Computational design of a nanobody against a bacterial single-stranded DNA-binding protein

The target was the single-stranded DNA-binding protein of Bifidobacterium pseudolongum, in a sequence that may cover only one domain.

Target sequence: MAVMDNKERKVWLSGTLSEDAIVTAGYGGRKTLRLVIKPHGADQAVEAVSHHMAMAQQVELCRPRIGNDVMLYGSIRRDDDTGKVFIDPRVIAFDAICADGDGA

Starting nanobody, numbered sequentially along the chain: EVQLVESGGGLVRAGGSLRLSCAASLRTSNSKIEGAGWFRQDPGKEREFVAAIMWRTDITSYPDSVKGRFTISKDNARNAVYLQMNNLKPEDTAVYYCAVFPPEGSPGVGDLYWGQGTQVTVSS

A model of the two together, with the target as the first chain:
Amino acid sequence: MAVMDNKERKVWLSGTLSEDAIVTAGYGGRKTLRLVIKPHGADQAVEAVSHHMAMAQQVELCRPRIGNDVMLYGSIRRDDDTGKVFIDPRVIAFDAICADGDGA
Amino acid sequence: EVQLVESGGGLVRAGGSLRLSCAASLRTSNSKIEGAGWFRQDPGKEREFVAAIMWRTDITSYPDSVKGRFTISKDNARNAVYLQMNNLKPEDTAVYYCAVFPPEGSPGVGDLYWGQGTQVTVSS
């Protein structure tokens, strides 16, 4: 059951990329977006992972790199197998210039 | 402490335009906005992202459903954010909420600040 009761915590994050943004292609043409962001004023970076094609396409067009500003909003999640905490973003924005703004 | 007041909603025919405004009232001068956005909600549905703007750089983000029709902007002097909505469609009917994203800090420490919402109704 995908009941997202009071366990789904939303977070707003503003920071800088600690690594170039990565999009990897998977089985059946599915794409995975991975971001590593150091929040402003924090010592540690956090990971964001998305399987949404629209976000992956946005990153492929914009190609944000280490040092670019990132703003995101999403859900904090924990990988039950590894205990690793990551953000599942619903909104992302970068200060990188996209190669083709429309994607058409 | 941040208080948000939205305005500019209303009834408009398909193809028309509306401009939403959101004024942020900061209680202290040490409160800073890192970003702002607009979300919308149909009855019985989850809130849907509509637009966001990074406060320092004016970089914007939109979902495909509104890209090219909606424009978010801001006014630093007034701590205000706006949403220009053009070529409106009946599916844009919703309550629109302004959101202001809290200052820098540890992730999950600051609360998101939401306005009370303003109704937008697009008739065919």

Structures were modelled, and whether a change improved, weakened or preserved binding was likewise judged by computation, not by measurement.

1. The first variant was compared with the starting nanobody, the first template. It carried Gly35→Asn in CDR1 and Phe101→Leu, Pro103→Leu and Leu112→Thr in CDR3. Predicted affinity was higher, so it became the template. Gly35 had made only slight contact with the target's Met71; Asn35 lay against Trp12 and Met71 and hydrogen-bonded to Ser14. Leu101 kept Phe101's contact with Trp12 and added Leu13, while Thr112 kept Trp12 but lost Tyr73. Residue 103 had no steady target contact either way. A plausible reason is that Asn35 supplied a polar side chain that glycine lacks, but the whole pose shifted and the four substitutions were not separated.

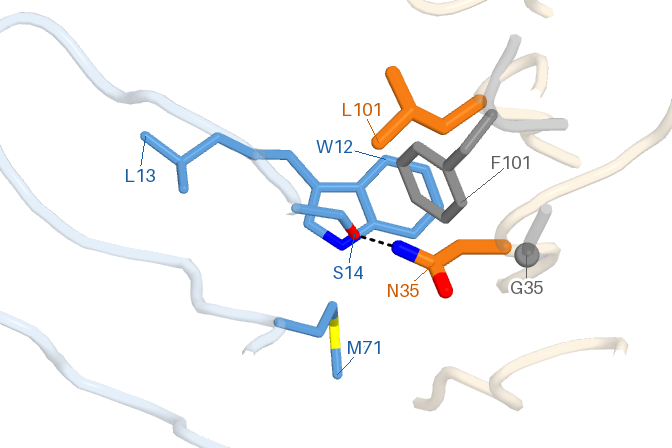
Gly35→Asn and Phe101→Leu near target residues Trp12, Leu13, Ser14 and Met71, with the old side chains in gray, the new ones in orange, the target in blue, and the old binder laid onto the new pose. The close-ups each come from a single predicted structure, whose polar contacts are dashed; the text follows the consensus of the predictions, so the two can differ.

2. Next came Ala36→Trp in CDR1 with Ile59→Phe in CDR2. This variant underperformed the template in silico and was set aside. In the template, Ala36 only grazed the target's Trp12, and Ile59 rested against Asp95. The variant's modelled placement was too uncertain for its new contacts to be read. Two much larger aromatic side chains may have been hard to accommodate, though the contacts cannot confirm this or say which substitution mattered more.

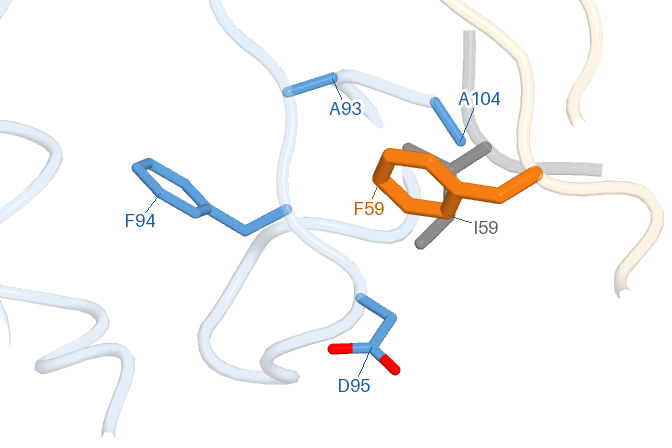
Ile59→Phe, with target residues Ala93, Phe94, Asp95 and Ala104.

3. A single substitution followed in CDR3, Leu101→Gln. It was expected to enhance affinity and was carried forward. Leu101 had sat against the target's Trp12 and Leu13. Gln101 kept Trp12, gave up Leu13, and used its side chain to hydrogen-bond to the backbone of Trp12. That polar contact, which leucine cannot make, probably helped. Elsewhere, the binder's Ile59 gained contact with Phe94, while Glu34 lost its packing against Ser14.

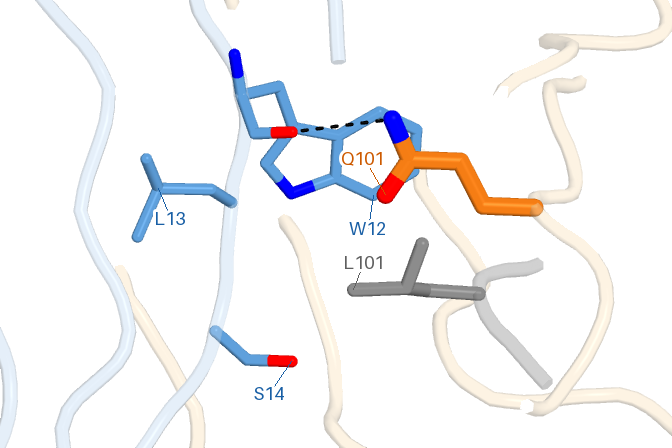
Leu101→Gln, with target residues Trp12, Leu13 and Ser14.

4. The fourth variant combined Glu34→Leu in CDR1 with Gly110→Gln in CDR3. It was superior to the template by the score and replaced it. Glu34 had hydrogen-bonded to the target's Ser14 and His40; Leu34 kept only a packing contact with His40. Gly110 had brushed Met1, whereas Gln110 lay against Leu13 and its side chain hydrogen-bonded to the backbone of Ser14. The binder's Gly108 also gained a backbone-to-backbone hydrogen bond with Gly41. The new reach of Gln110 may have outweighed the polar contacts lost at position 34, but the pair was not tested apart.

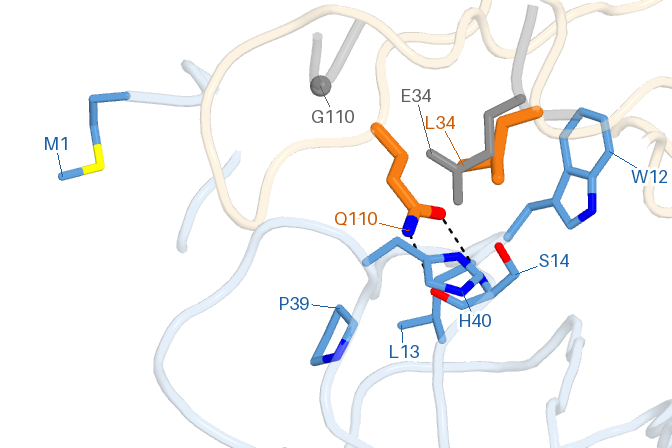
Glu34→Leu and Gly110→Gln, with target residues Met1, Trp12, Leu13, Ser14, Pro39 and His40.

5. Met54→Trp, in CDR2, was tried alone. Predicted affinity was much lower, and the template stood. Met54 had lain against the target's Asp69 and Met71; Trp54 touched both and Val70 as well. Other binder residues even gained hydrogen bonds, Gln101 and Gln110 to Ser14 and Val109, through its backbone, to Gly41. Against that, Ile59 lost Ala93 and Phe94. The bulk of tryptophan may have disturbed the neighboring packing, but the contacts do not account for so large a drop.

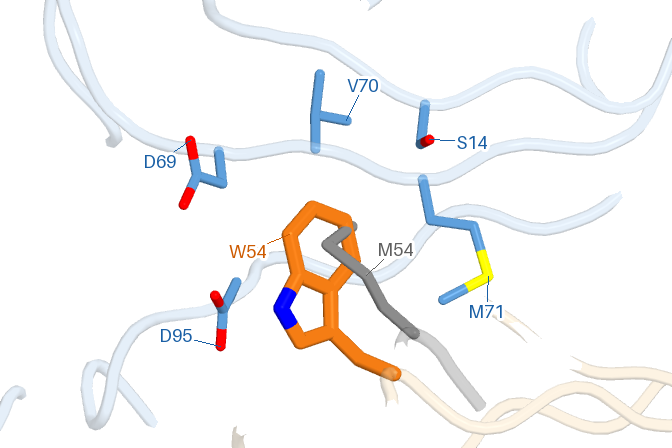
Met54→Trp, with target residues Ser14, Asp69, Val70, Met71 and Asp95.

6. This variant joined Asn35→Lys and Gly37→Asp in CDR1, Ile59→Gly in CDR2 and Val100→Ala in CDR3. It fell far below the template in predicted affinity and was dropped. Asn35 had packed against the target's Trp12 and Met71 and hydrogen-bonded to Ser14, while Ile59 had covered Ala93, Phe94 and Asp95. Gly37 and Val100 had touched Trp12 only lightly. The new placement was too uncertain to give readable contacts. Placing charge near Trp12 and Met71 while removing the Ile59 side chain would plausibly hurt, but no single substitution can be blamed.

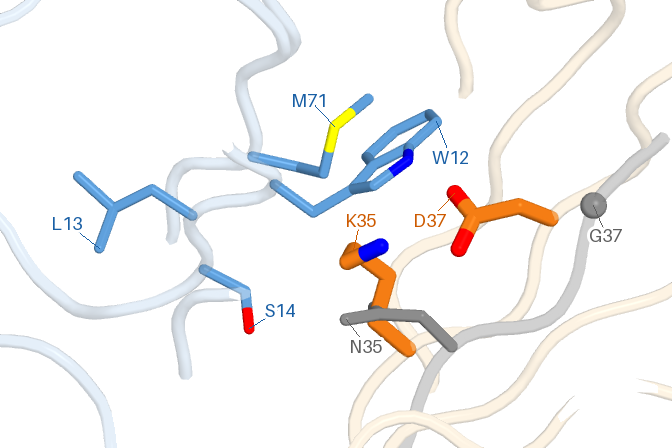
Asn35→Lys and Gly37→Asp, with target residues Trp12, Leu13, Ser14 and Met71.

7. Three CDR3 substitutions came together: Gln101→Leu, Pro102→Val and Asp111→Glu. The variant outperformed the template in silico and took its place. Gln101 had packed against the target's Trp12 and hydrogen-bonded to its backbone; Leu101 instead covered Trp12, Leu13 and Ser14. Residues 102 and 111 had no steady target contact before or after. Leu34 gained Ser14, and Met54 gained Val70 and Ala93, but Asn35 lost its hydrogen bond to Ser14. Broader nonpolar contact may explain the gain. It reversed the earlier preference for Gln101, now with Leu34 and Gln110 in place, so the best residue at 101 may depend on its surroundings.

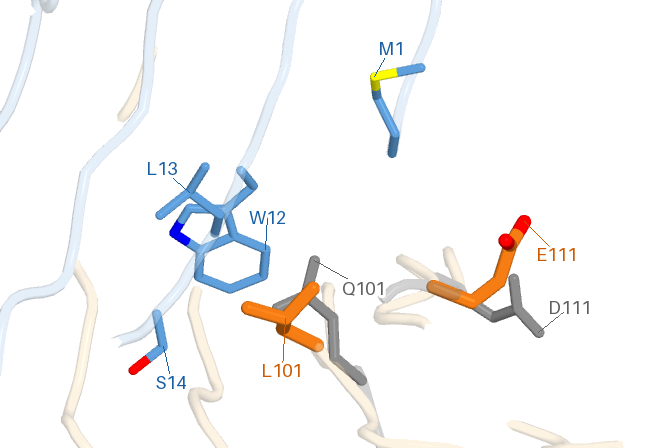
Gln101→Leu and Asp111→Glu, with target residues Met1, Trp12, Leu13 and Ser14.

8. Leu103→Ser and Gly108→Ser, both in CDR3, were tested as a pair. Predicted affinity was lower, and the template was kept. Leu103 had rested against the target's His40 and Gly41, and Ser103 made no steady contact. Gly108 had shared a backbone-to-backbone hydrogen bond with Gly41, which Ser108 lost, keeping only light contact with His40 and Gly41. The smaller, polar Ser103 probably could not replace leucine's nonpolar surface, though the share of each substitution is unknown.

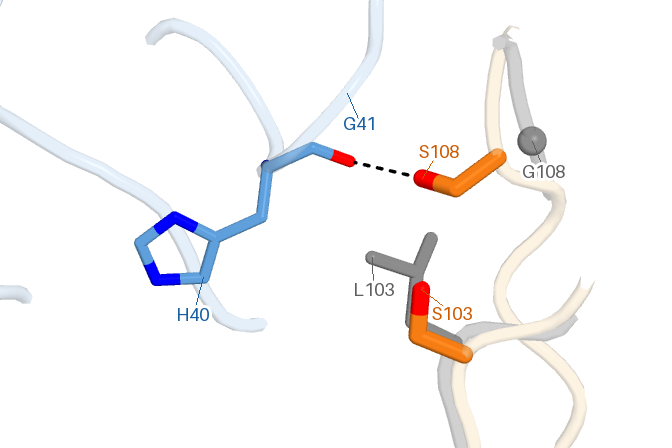
Leu103→Ser and Gly108→Ser, with target residues His40 and Gly41.

9. Leu34→Pro, in CDR1, was made alone. The score placed it far below the template, which remained. Leu34 had packed against the target's Ser14 and His40; Pro34 kept Ser14 but not His40. The backbone hydrogen bond between the binder's Gly108 and the target's Gly41 also disappeared. Proline's rigid ring may have constrained the loop unfavorably, a cost that would fall on this substitution alone.

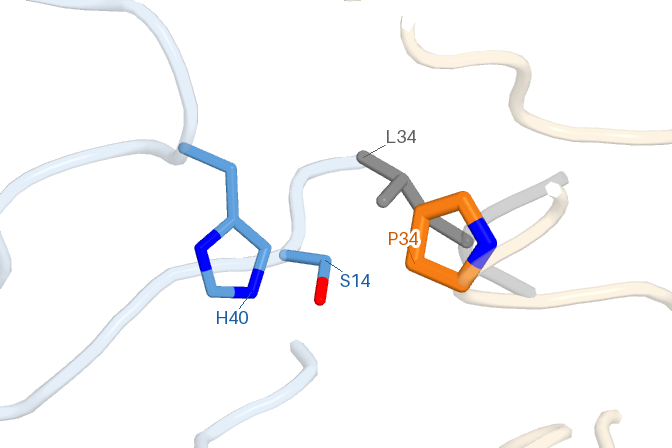
Leu34→Pro, with target residues Ser14 and His40.

10. The tenth variant held Leu34→Phe and Ala36→Gly in CDR1, Arg56→Leu in CDR2 and Gly108→Ile in CDR3. It was strongly inferior by the score and was not adopted. Phe34 kept the target's His40 but lost Ser14. Arg56 had formed salt bridges with Asp69 and Asp95, and Leu56 made no steady contact. Ile108 packed against Gly41 without the former backbone hydrogen bond, and residue 36 touched Trp12 only lightly throughout. Losing a positive charge opposite two aspartates is a likely contributor, but the four effects remain mixed.

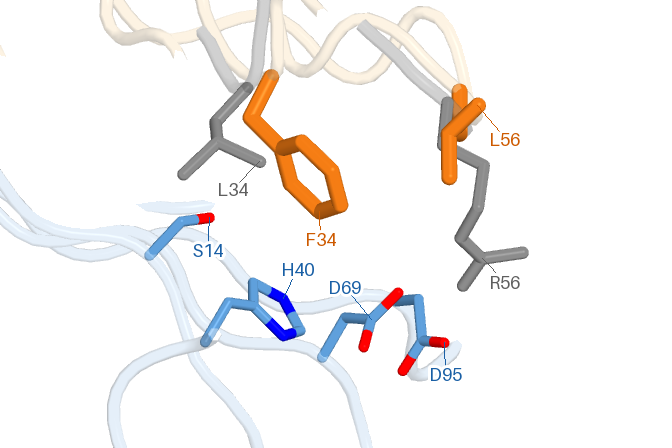
Leu34→Phe and Arg56→Leu, with target residues Ser14, His40, Asp69 and Asp95.

11. In CDR3, Gln110→Asp was tried by itself. It was expected to reduce affinity, so the template stayed. The side chain of Gln110 had hydrogen-bonded to the backbone of the target's Ser14 and His40 while packing against Leu13. Asp110 kept only a light touch on His40, and the backbone bond between Gly108 and the target's Gly41 was lost too. Aspartate is shorter than glutamine and negatively charged, which may have made it a poor replacement.

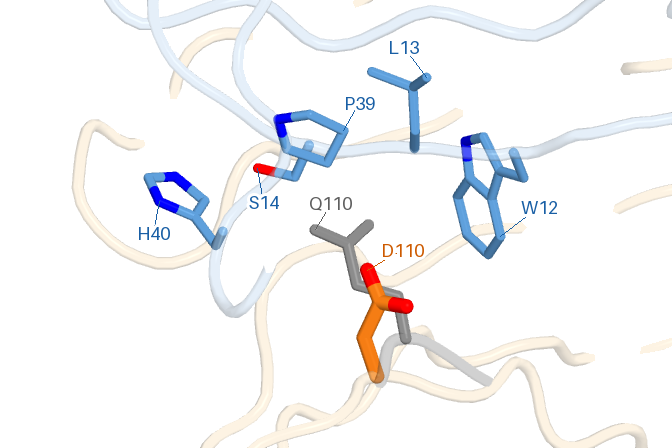
Gln110→Asp, with target residues Trp12, Leu13, Ser14, Pro39 and His40.

12. Asn30→Ser, in CDR1, was a lone substitution. Predicted affinity was essentially unchanged, and the template was retained. Neither Asn30 nor Ser30 had a steady contact with the target. Exchanging one small polar residue for another away from the interface would be expected to matter little.

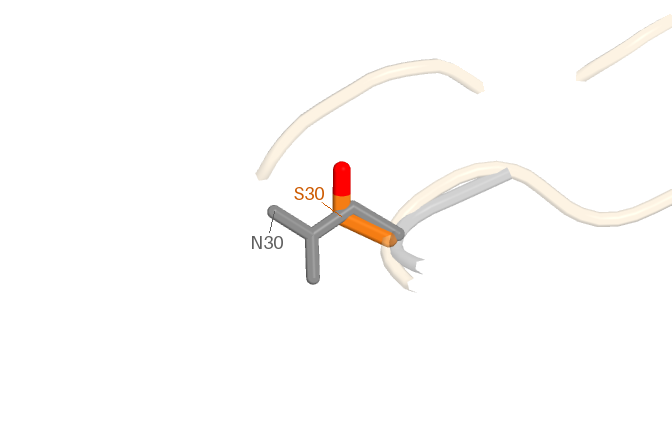
Asn30→Ser, with no target residue close enough to be drawn.

13. Thr28→Ser in CDR1 was paired with Glu104→Asp in CDR3. By the score, the variant was on a par with the template, which was left in place. None of the four side chains, old or new, held a steady contact with the target. Both substitutions were also conservative, one keeping a hydroxyl group and the other a negative charge, which fits the lack of change.

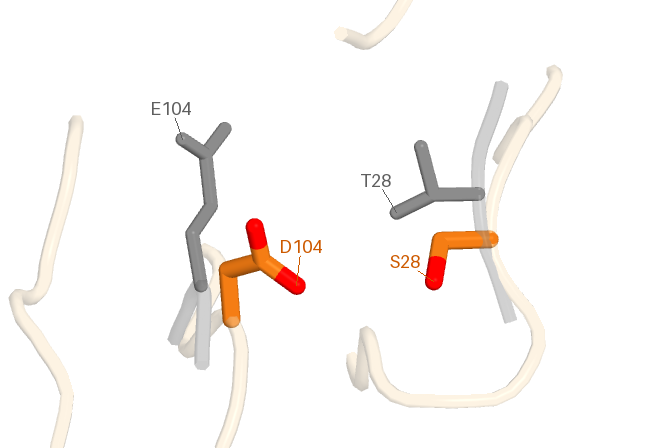
Thr28→Ser and Glu104→Asp, with no target residue close enough to be drawn.

14. Here Leu34→Lys in CDR1 accompanied Arg56→Tyr in CDR2. The variant was inferior to the template by the score and went no further. Lys34 retained the target's His40 but lost Ser14. Tyr56 made no steady contact, so the salt bridges of Arg56 with Asp69 and Asp95 were gone, as was the backbone bond between Gly108 and Gly41. New packing of Phe49 on Tyr73 and of Gln110 on Ser14 did not compensate. Tyrosine cannot replace arginine's positive charge, a probable part of the loss, although Lys34 may have contributed.

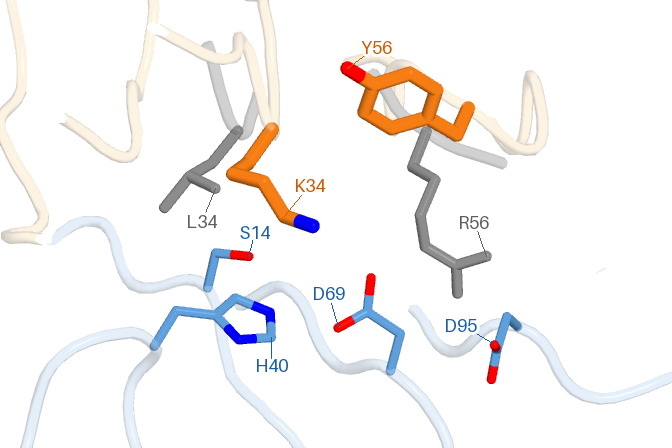
Leu34→Lys and Arg56→Tyr, with target residues Ser14, His40, Asp69 and Asp95.

15. Four substitutions were combined: Leu34→Asp in CDR1, Met54→Trp in CDR2, and Val100→His and Gly108→Arg in CDR3. Predicted affinity was far lower, and the template held. Asp34 exchanged leucine's packing on the target's Ser14 and His40 for a hydrogen bond to His40. Trp54 gained Phe94 but lost Val70, Arg108 lost the backbone bond to Gly41, and Arg56 kept its salt bridge with Asp95 but not Asp69. Residue 100 touched Trp12 only lightly in both. The bulk of Trp54 may again have been costly, but its effect cannot be isolated here.

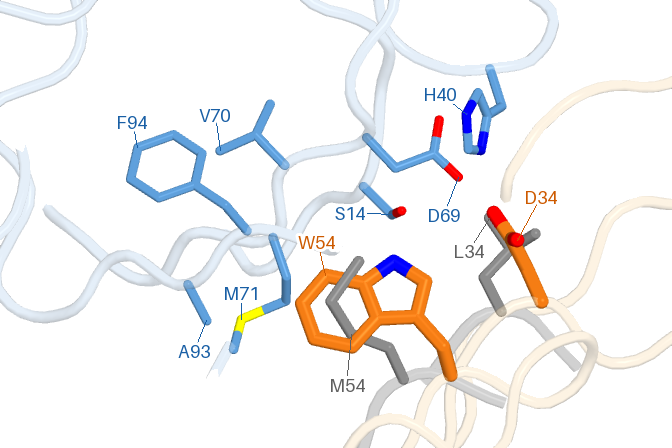
Leu34→Asp and Met54→Trp, with target residues Ser14, His40, Asp69, Val70, Met71, Ala93 and Phe94.

16. Thr57→Ser and Asp58→Gly, neighbors in CDR2, were changed together. The variant matched the template in predicted affinity and was not carried forward. Thr57 had packed against the target's Asp95, and Ser57 met it only lightly; residue 58 had no steady contact in either design. Ile59 lost Asp95 and Leu101 lost Ser14, while Met54 gained Phe94 and Phe49 gained Tyr73. These small losses and gains may have balanced out.

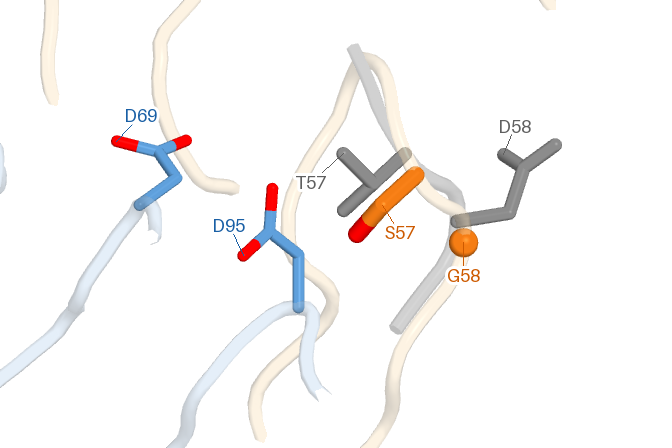
Thr57→Ser and Asp58→Gly, with target residues Asp69 and Asp95.

17. Arg56→Tyr in CDR2 was joined by Ala99→Ile in CDR3. This variant was expected to reduce affinity, and the template was kept. Tyr56 again made no steady contact where Arg56 had paired with the target's Asp69 and Asp95. Ile99 stayed against Trp12, as Ala99 had. Two further contacts vanished: the salt bridge between the binder's Glu46 and the target's Lys10, and the packing of Thr112 on Trp12. Loss of the positive charge at 56 is a likely factor, but the larger Ile99 cannot be excluded.

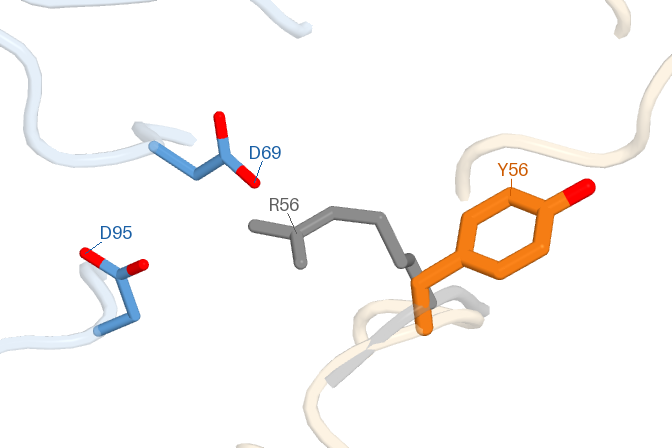
Arg56→Tyr, with target residues Asp69 and Asp95.

18. The eighteenth variant carried Asn35→Gly and Gly37→Arg in CDR1 and Arg56→His in CDR2. It underperformed the template in silico by a wide margin and was rejected. Asn35 had packed against the target's Trp12 and Met71, Gly37 had lightly touched Trp12, and Arg56 had held its two salt bridges. The variant's placement was too uncertain for new contacts to be read. Gly35 has no side chain with which to restore the lost packing, a plausible part of the drop, but the three substitutions were not separated.

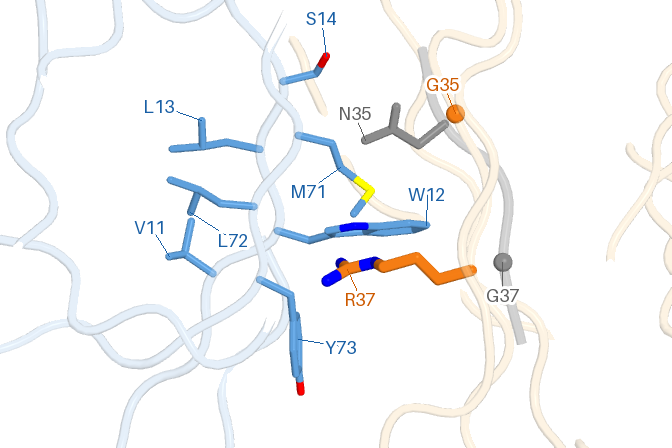
Asn35→Gly and Gly37→Arg, with the variant laid onto the earlier design's pose and target residues Val11, Trp12, Leu13, Ser14, Met71, Leu72 and Tyr73.

The best design overall was the seventh variant, whose predicted affinity was far higher than that of the starting nanobody.

Final nanobody: EVQLVESGGGLVRAGGSLRLSCAASLRTSNSKILNAGWFRQDPGKEREFVAAIMWRTDITSYPDSVKGRFTISKDNARNAVYLQMNNLKPEDTAVYYCAVLVLEGSPGVQETYWGQGTQVTVSS

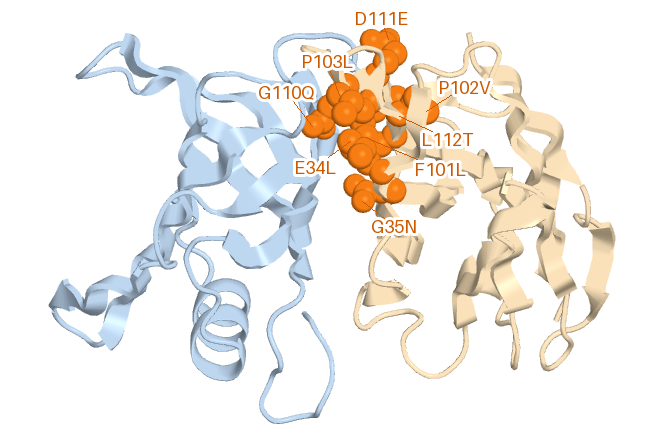
The whole final complex, with the target in pale blue, the binder in pale orange, and the side chains that differ from the start as orange spheres.

For this target, the predictions favor a binder with nonpolar side chains over the patch formed by Trp12, Leu13 and Met71, flanked by a few well-placed polar and charged groups. In CDR3, leucine at 101 suited the final design, though glutamine did better in an earlier context. Glutamine at 110 has firmer support, since aspartate alone lowered the prediction. Leucine at 103 and glycine at 108 appear useful near His40 and Gly41, but they were only changed in combination with other substitutions.

In CDR1, leucine is favored at 34. Proline there was strongly unfavorable by itself, while phenylalanine, lysine and aspartate appeared only in losing combinations. Asparagine at 35 is the best-supported choice, although its evidence also comes from combinations. In CDR2, methionine at 54 is preferred to tryptophan, which did badly alone. Arginine at 56 faces Asp69 and Asp95, and every variant that replaced it scored lower, always with other substitutions present. Isoleucine at 59 is a reasonable choice on similarly mixed evidence.

The predictions advise against bulky or rigid replacements at packed positions, and against giving up the positive charge opposite the two aspartates. Positions 28, 30 and 104, which lack steady target contact, tolerated conservative changes but offered no predicted gain.